Minibinder replacements against Streptomyces DsbA

The binder covered a mostly helical patch on the Streptomyces disulfide bond formation protein DsbA. One target helix formed the centre of the patch, exposing leucine, isoleucine and alanine among charged side chains, with the preceding loop and a second helix alongside. All structures and binding outcomes described here were computed, not measured.

Target sequence: MEDHSDRPVLDYWCELQCSDCHRAQGDLDALRERYGERLEIRLRHFPLEKHKHAYAAAQAAEEAFAQGRGDAYAAAVLARSAELAERGEELLLEVARELGLDAGEFESALIDGRHLLIVDADQAEGKAIGVKGTPTYVVGGERLDGGKSQEGLRERIEKIVDGLLGESA

Starting binder, 86 residues: VAFSPEFRAIFRSLRDPRSRRRLEEILASGDFDRLRALFEFFLEDRGFDESRLREAMIRQGVAAARRVGLDPEAYRRRLEEVFRRR

The two are predicted to dock like this:
């Protein structure tokens, strides 16, 4: 059992219109199952300019995190990324309602910019560390590109995390 | 007297606890290359006014440094150097 606040953090830069990020959800679920609270998994926003609704979707995901359902929201939107490309905000609000979130707060959050700077800060940090596509992972100071299928990617993440936890001893 | 778009955006983000924590982590990180990259991103990609952005980032960075136990005056001087070189 980890007994202090220095647990490993896996940051993953993600974009909600991205099909590769949808595919990555299985690996993220496996990591959550294996490590539980011993590993913090943190979604970092990287809206790609080519995706018209990615910026709005990132702000919506932050509102879902504020309401305690961020990972479920992101997964649900990713599973419907083609609909997001066509419907934009309509889909974002529909998913919020399906998850039982406060739709009034959600609608306000998409308009009033309350999450704008954190989305921009995540994107700027991603650019600064060399993120060029999504998903991209950072753990233990190592950047791992997961945009297309990378054989052994989850296995490599697990090796780094195990080392940080001291479990290989 | 009226708040600029830069200050209004910061104010709204600071109302949200998750966004505030993330911004504070970034601003108090001590990773000054990344802080400069963030500053330049806002200037170039978001069109923020340089002097207003500098003031806001230094003010919020000093506040964040104080909360994590860094020396706020030493940190202010460092941020002033980081954001001066363009």
């Amino acid at each position: 059992m980890e007994d202090h606040s220095d647990r490993p953090v896996l940051d993953y830069w993600c974009e909600l219109q991205c099909s590769d990020c949808h595919r990555a959800q299985g690996d993220l679920d496996a990591l959550r199952e294996r490590y539980g609270e011993r590993l913090e998994i943190r979604l970092r926003h990287f809206p790609l300019e080519k995706h018209k609704h990615a910026y709005a979707a990132a702000q919506a995901a932050e509102e879902a995190f504020a309401q305690g359902r961020g990972d479920a929201y992101a997964a649900a939107v990713l599973a419907r990324s083609a609909e997001l490309a066509e419907r934009g905000e309509e889909l974002l609000l529909e998913v919020a309602r399906e998850l039982g979130l406060d739709a009034g707060e959600f609608e306000s959050a998409l308009i009033d910019g309350r999450h704008l700077l954190i989305v921009d800060a995540d994107q700027a940090e991603g650019k600064a560390i060399g993120v060029k596509g999504t998903p991209t992972y950072v753990v233990g100071g190592e950047r791992l590109d997961g945009g297309k299928s990378q054989e052994g990617l989850r296995e490599r993440i697990e090796k780094i995390v195990d080392g940080l936890l001291g479990e290989s001893a | 007297v009226a708040f600029s778009p830069e200050f209004r955006a910061i104010f709204r983000s600071l109302r949200d606890p998750r966004s505030r924590r993330r911004l504070e982590e970034i601003l108090a990180s001590g990773d000054f290359d990344r802080l400069r990259a963030l500053f330049e991103f806002f200037l170039e990609d978001r069109g923020f006014d340089e002097s207003r952005l500098r003031e806001a980032m230094i003010r919020q960075g000093v506040a964040a440094a104080r909360r994590v136990g860094l020396d706020p005056e030493a940190y202010r001087r460092r941020l002033e150097e980081v954001f001066r070189r363009r």

The starting binder faced the target with its first three helices. Helix 1 lay against target L117 and the loop around R114, helix 2 reached target E62, F65, I118 and D122, and helix 3 ran along target D120 to K127. Each mutant was made from the current lead, initially this design, and compared with it.

Mutant 1. R34N and F48K replaced binder R34, a helix 3 residue salt-bridged to target E125, and F48, a loop residue resting on target L117. Predicted binding strength was lower than for the current lead. No reliable pose emerged. Losing either the charge pair or the hydrophobic cover on L117 could have been responsible.

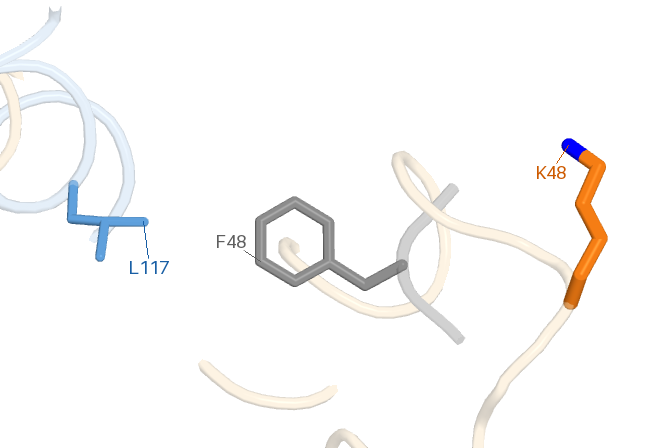
F48K beside target L117, with the mutant laid onto the earlier pose; in close-ups the old side chain is gray, the new one orange and target residues blue. These views use one predicted model apiece and draw its polar contacts as dashes; only those that persist from model to model count as bonds in the text.

Mutant 2. A9R lengthened a helix 1 residue of the binder that touched target L117. The model indicated roughly unaltered binding, and the lead was kept. R9 lay against target L116 and formed a salt bridge with D120. The new charge pair may only have offset the cost of immobilising a long side chain.

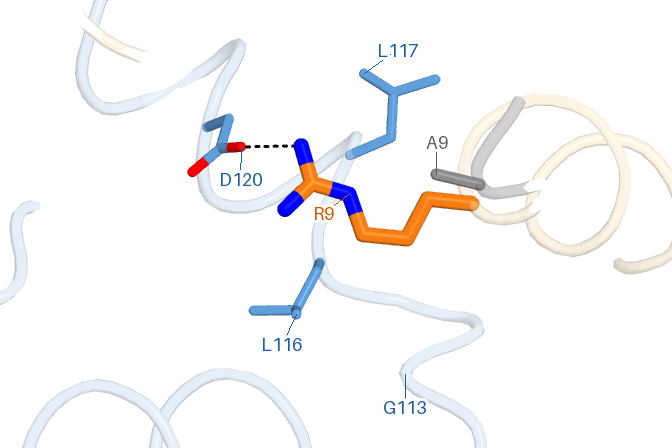
A9R with target G113, L116, L117 and D120.

Mutant 3. R18K and L23E both fell in binder helix 2, where R18 paired with target E62 and leaned on F65, and L23 grazed target L117 and I118. The predicted effect was a looser hold on the target. The binder could not be placed with confidence. Lysine keeps the charge but lacks arginine's flat guanidinium group, and glutamate brought a charge near hydrophobic side chains, so either may have contributed.

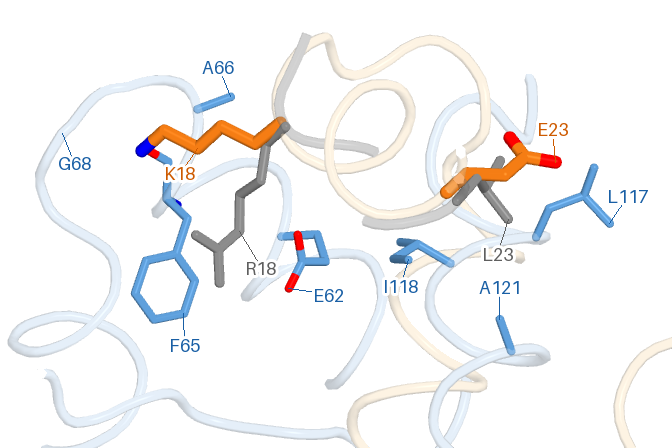
R18K and L23E laid onto the earlier pose, near target E62, F65, L117 and I118.

Mutant 4. A37G and F41I altered binder helix 3. A37 only brushed target A128, whereas F41 lay across target D120, Q123, A124 and K127. Introduced together, they were predicted to impair binding. The pose was uncertain. Glycine and β-branched isoleucine both suit a helix less well than the residues they replaced, and isoleucine probably covered less of the target than the ring did.

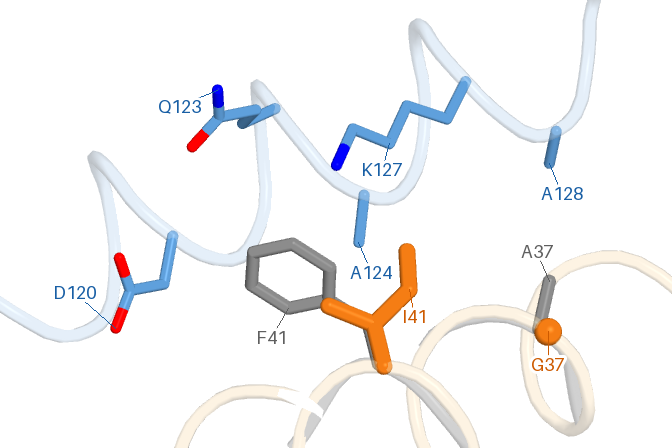
F41I and A37G laid onto the earlier pose, with target D120, Q123, A124, K127 and A128.

Mutant 5. D45E added a methylene to the binder helix 3 acid that formed a salt bridge with target K127. Computed binding strength was higher, and this mutant became the current lead. In this model E45 sat near the like-charged target E49 and showed no bridge to K127. Binder I10 also lost its contact with target L117, E25 with R42, and L38 with A124. These changes did not explain the gain, although glutamate's greater preference for helices may have helped.

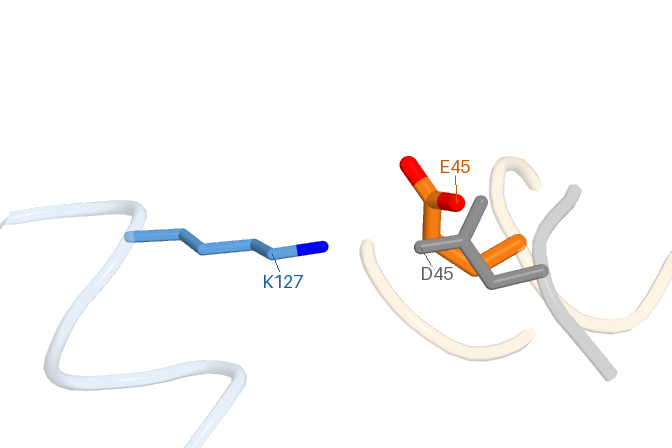
D45E beside target K127.

Mutant 6. D16G removed the side chain of a binder residue that rested against target R114 from the loop between helices 1 and 2. The model pointed to severely impaired binding. It found no dependable pose. Glycine probably both gave up the contact and loosened the turn that positions the two helices.

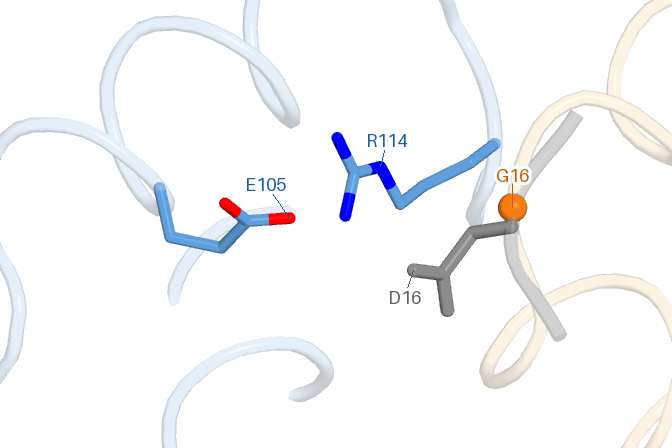
D16G laid onto the earlier pose, with target E105 and R114.

Mutant 7. R22G and F42M replaced binder R22, which lay on target I118 from helix 2, and F42, which covered target L117 and D120 from helix 3. The expected hold on the target was much looser. No binding position could be trusted. A glycine within a helix and a flexible chain in place of a ring were both plausible causes.

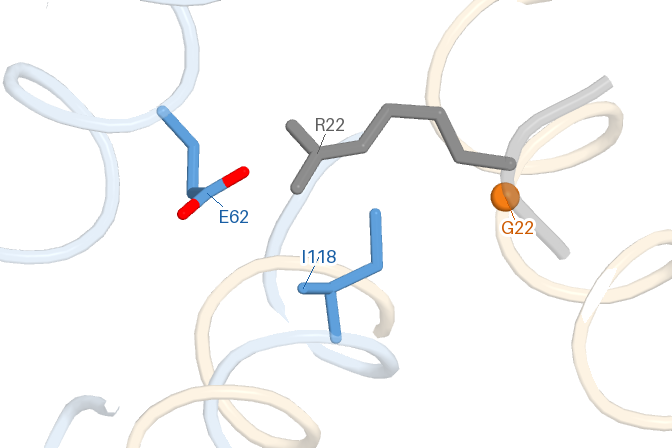
R22G laid onto the earlier pose, with target E62 and I118.

Mutant 8. D16N and F41Y neutralised the binder loop residue touching target R114 and added a hydroxyl to the ring lying over target D120, Q123, A124 and K127. In this binder, the pair was predicted to impair binding heavily. The complex had no well-defined arrangement. The hydroxyl may have fitted poorly against the target helix, but this mutant alone could not separate the two replacements.

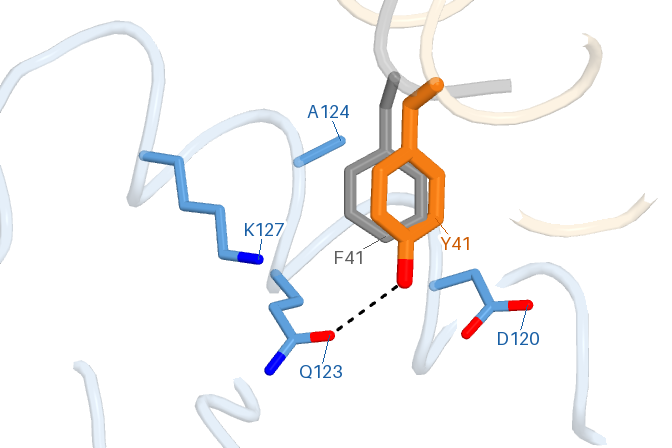
F41Y with target D120, Q123, A124 and K127.

Mutant 9. S19A and A28G changed binder helix 2, where S19 lightly touched target R114 and H115 and A28 had no lasting target contact. Modelled binding strength fell below that of the current lead. A19 settled on target I118, and G28 remained off the interface. Binder A9 and S13 gained contacts with target G113 and R114, and E25 regained its salt bridge to target R42. These gains did not account for the decline; the missing serine hydroxyl or a less stable helix might have.

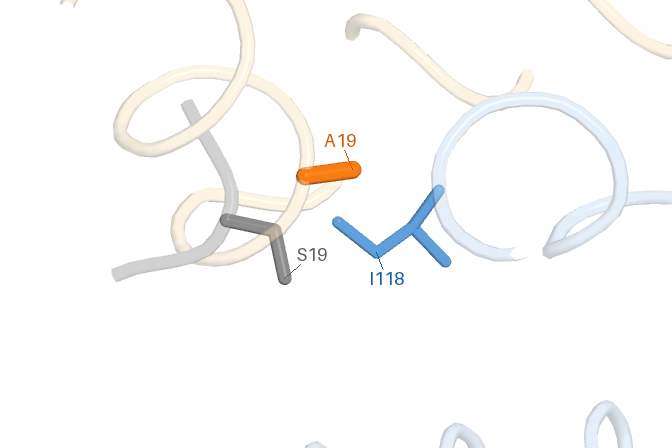
S19A beside target I118, with the old binder laid onto the new pose.

Mutant 10. F41W enlarged the binder ring that spanned target D120, Q123, A124 and K127. The prediction was for greatly impaired binding. No convincing pose was obtained. As this was the only replacement, the result suggested that the shallow surface around target A124 could not seat the bulkier indole.

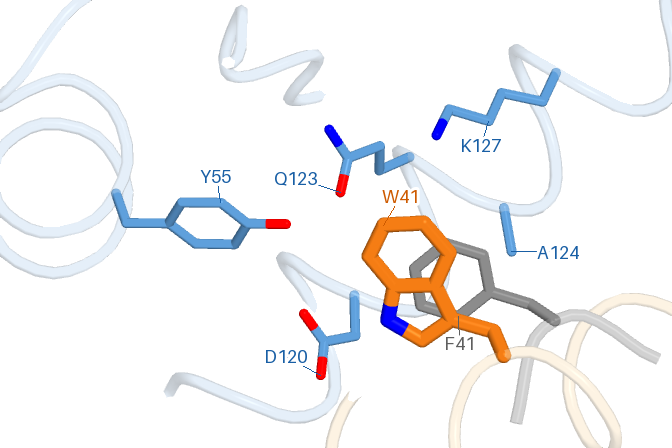
F41W with target Y55, D120, Q123, A124 and K127.

Mutant 11. I10V and Y75T shrank binder residues in helices 1 and 5, neither of which steadily touched the target in the current lead. The computed hold was much tighter, and the mutant took over as lead, retaining D45E. V10 nestled against target L116 and L117, while T75 stayed away from the target. Binder A9 and L14 gained contacts with target G113 and L117, S13 hydrogen-bonded to the G113 backbone, and binder L23 left L117. Valine may have let helix 1 sit closer, although an indirect effect of Y75T on the fold could not be excluded.

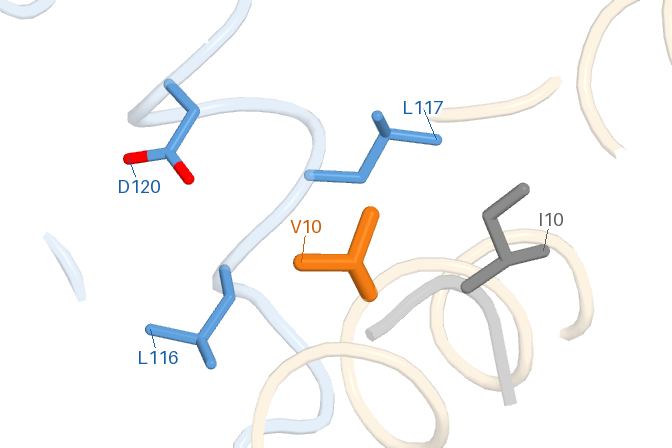
I10V with target L116, L117 and D120.

Mutant 12. F3Y added a hydroxyl near the binder's N-terminus, at a loop position with no persistent target contact. When introduced, it was predicted to impair binding sharply. The binder's placement became uncertain. Interface contacts offered no explanation; F3 may have been supporting the binder's own fold.

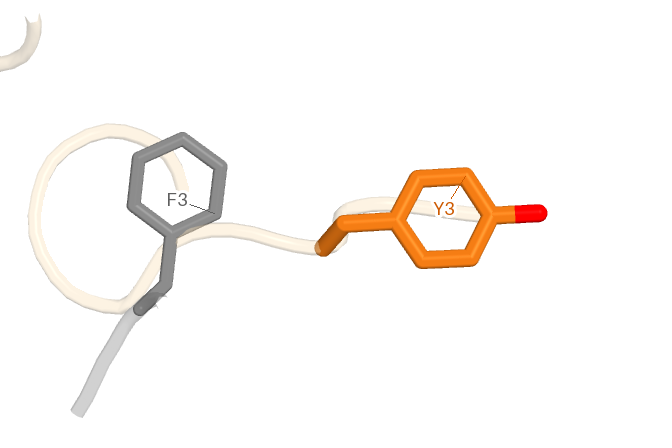
F3Y laid onto the earlier pose, with no target residue close enough to draw.

Mutant 13. R18D and R22N removed two arginines from binder helix 2. R18 paired with target E62 and lay on F65; R22 paired with target D122 and touched I118 and R44, despite the positive charges of target R42 and R44 nearby. Predicted binding strength was far below the current lead's. The binder adopted a different pose, in which neither new residue held on to the target. Short side chains lacking positive charge probably could not reach or complement the target's acids, though each replacement's share was unknown.

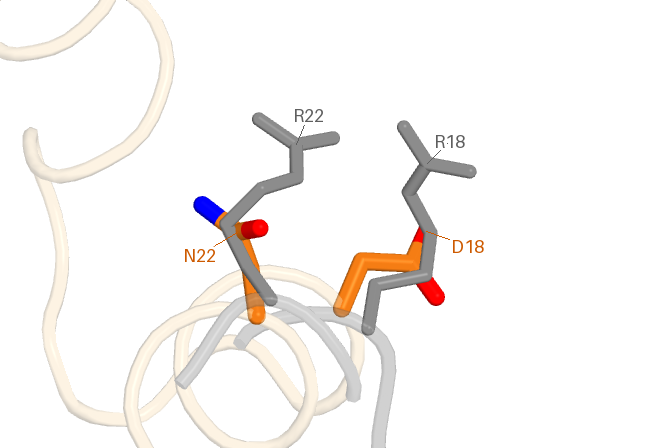
R22N and R18D, with the old binder laid onto the new pose and no target residue close enough to draw.

Mutant 14. E45R reversed the charge of binder E45, which in the current lead formed a salt bridge with target K127 while lying near target E49. The model indicated strongly impaired binding. R45 rested on target Y55 instead, and binder S13 lost its hydrogen bonds to the backbone of target G113 and R114. An acid appeared to suit the neighbourhood of K127 better, and the arginine may have shifted the binder enough to disturb helix 1.

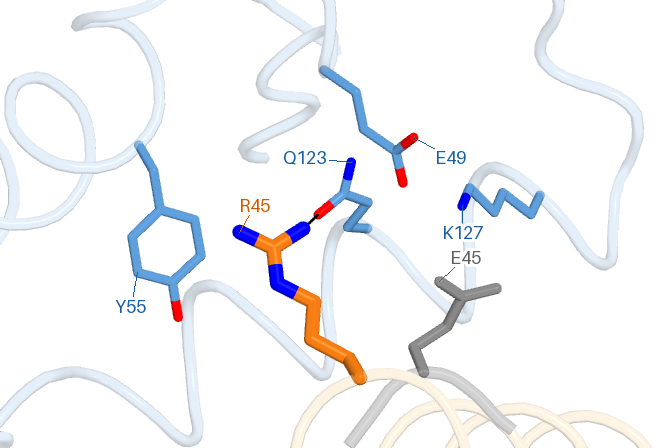
E45R with target E49, Y55, Q123 and K127.

Mutant 15. F41L put an aliphatic side chain in place of the binder ring, which now covered target D120, Q123 and A124. The modelled hold on the target was much looser. L41 touched the same residues, while binder R34 gained packing against target E125 and moved away from target R44, so the contacts did not explain the loss. Leucine probably matched this surface less closely than a flat ring.

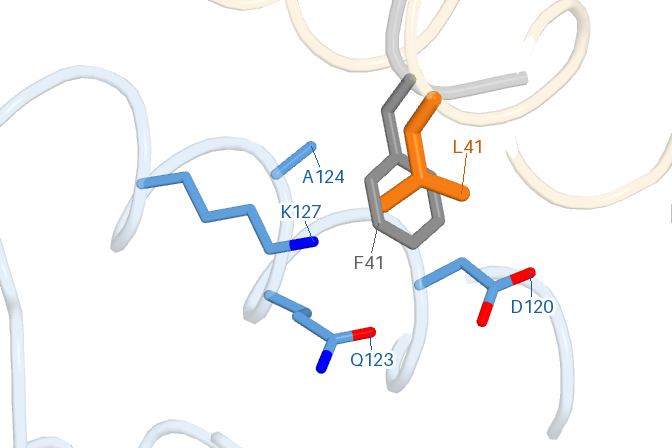
F41L with target D120, Q123, A124 and K127.

Mutant 16. D16N and F42Y replaced binder D16, now close to the like-charged target E62, and F42, which lay on target L117 and D120. Together they were predicted to improve binding greatly, and both were carried into a new lead. N16 rested on target R114 and hydrogen-bonded to its backbone and to H115. Y42 lay against target D120 and hydrogen-bonded to it. Binder S13 gained packing on target R114, S19 a hydrogen bond to its backbone, and R18 a contact with target A66, while A9 and S13 let go of target G113 and V10 of L117. Relieved repulsion and the new hydrogen bonds probably helped, but neither replacement was tested alone. D16N had also been in mutant 8, which made F41Y the likelier problem there, although the leads differed.

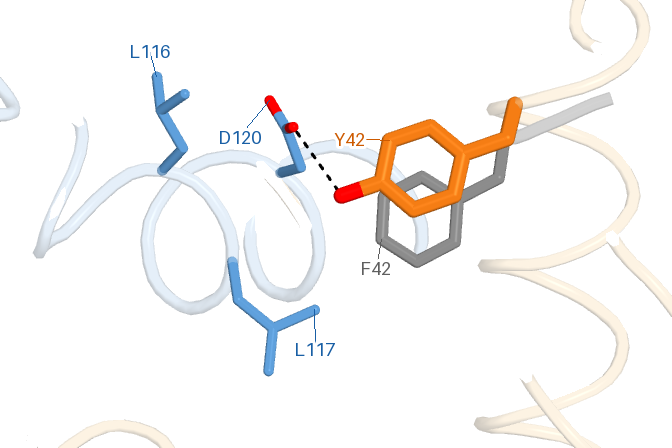
F42Y with target L116, L117 and D120.

Mutant 17. Q60E placed an acid in binder helix 4, at a position that made no steady target contact. Computed binding strength was about level with the current lead, which was retained. E60 also stayed clear of the target, probably leaving the added charge with little to act on.

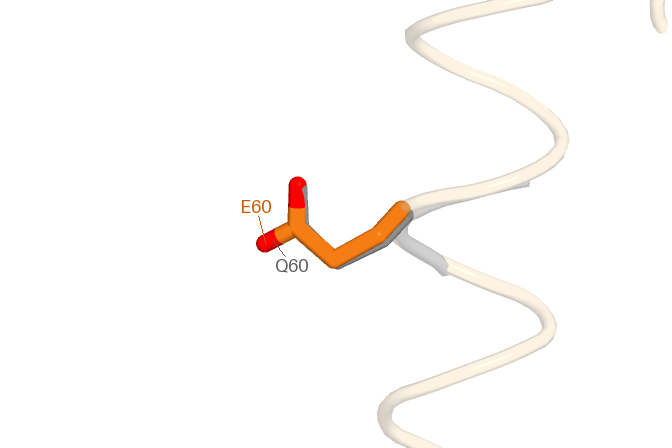
Q60E, with no target residue close enough to draw.

Mutant 18. V62I added a methyl group at a binder helix 4 position lying outside the interface. The model showed essentially unaltered binding, and the lead stood. I62 did not engage the target either, and the binder apparently accommodated the slightly larger side chain.

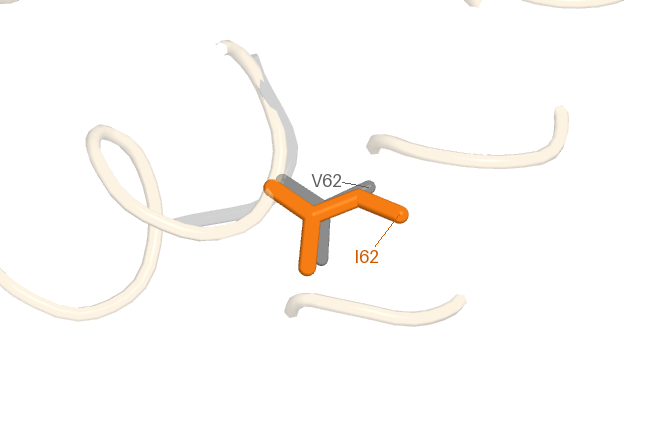
V62I, with no target residue close enough to draw.

The best design overall was mutant 16, carrying I10V, D16N, F42Y, D45E and Y75T. It was predicted to bind far better than the starting binder, and its interface was modelled with confidence.

Final binder: VAFSPEFRAVFRSLRNPRSRRRLEEILASGDFDRLRALFEFYLEERGFDESRLREAMIRQGVAAARRVGLDPEATRRRLEEVFRRR

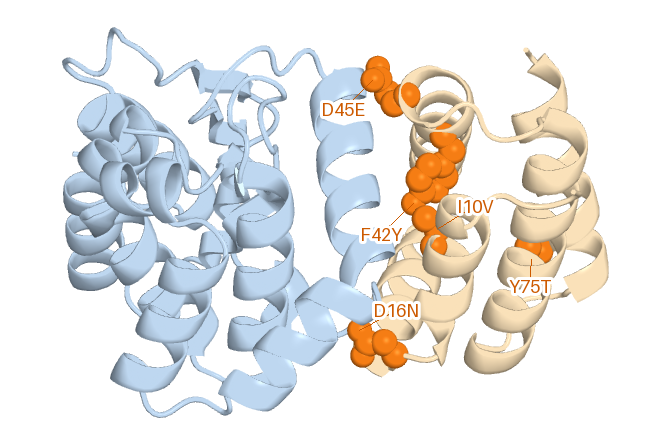
The whole final complex, with the target pale blue, the binder pale orange and the side chains that differ from the start as orange spheres.

The predictions favored a binder that covered the target's central helix and met the charges around it. Binder position 41 needed phenylalanine over target D120, Q123, A124 and K127: leucine and tryptophan each did much worse alone, and isoleucine and tyrosine appeared only in poorer double mutants. Hydrophobic L14 and L38 of the binder covered target L117 and A124. Long, positive side chains at binder positions 18, 22, 34 and 46 paired with target E62, D122, E125 and D120 respectively, although 18, 22 and 34 were only replaced in double mutants and 46 was never varied.

Neutral hydrogen-bonding groups were favored at binder positions 16 and 19, facing the target's R114 and H115, and at 42, where tyrosine met target D120. Valine at 10 was favored together with threonine at 75. Glutamate was preferred at 45, even though it made no steady contact in the final model. The predictions argued against a positive charge at 45, glycine at 16, tyrosine at 3 and stripping both arginines from 18 and 22. Glycine within the contacting helices also appeared only in poorer mutants, always alongside another replacement.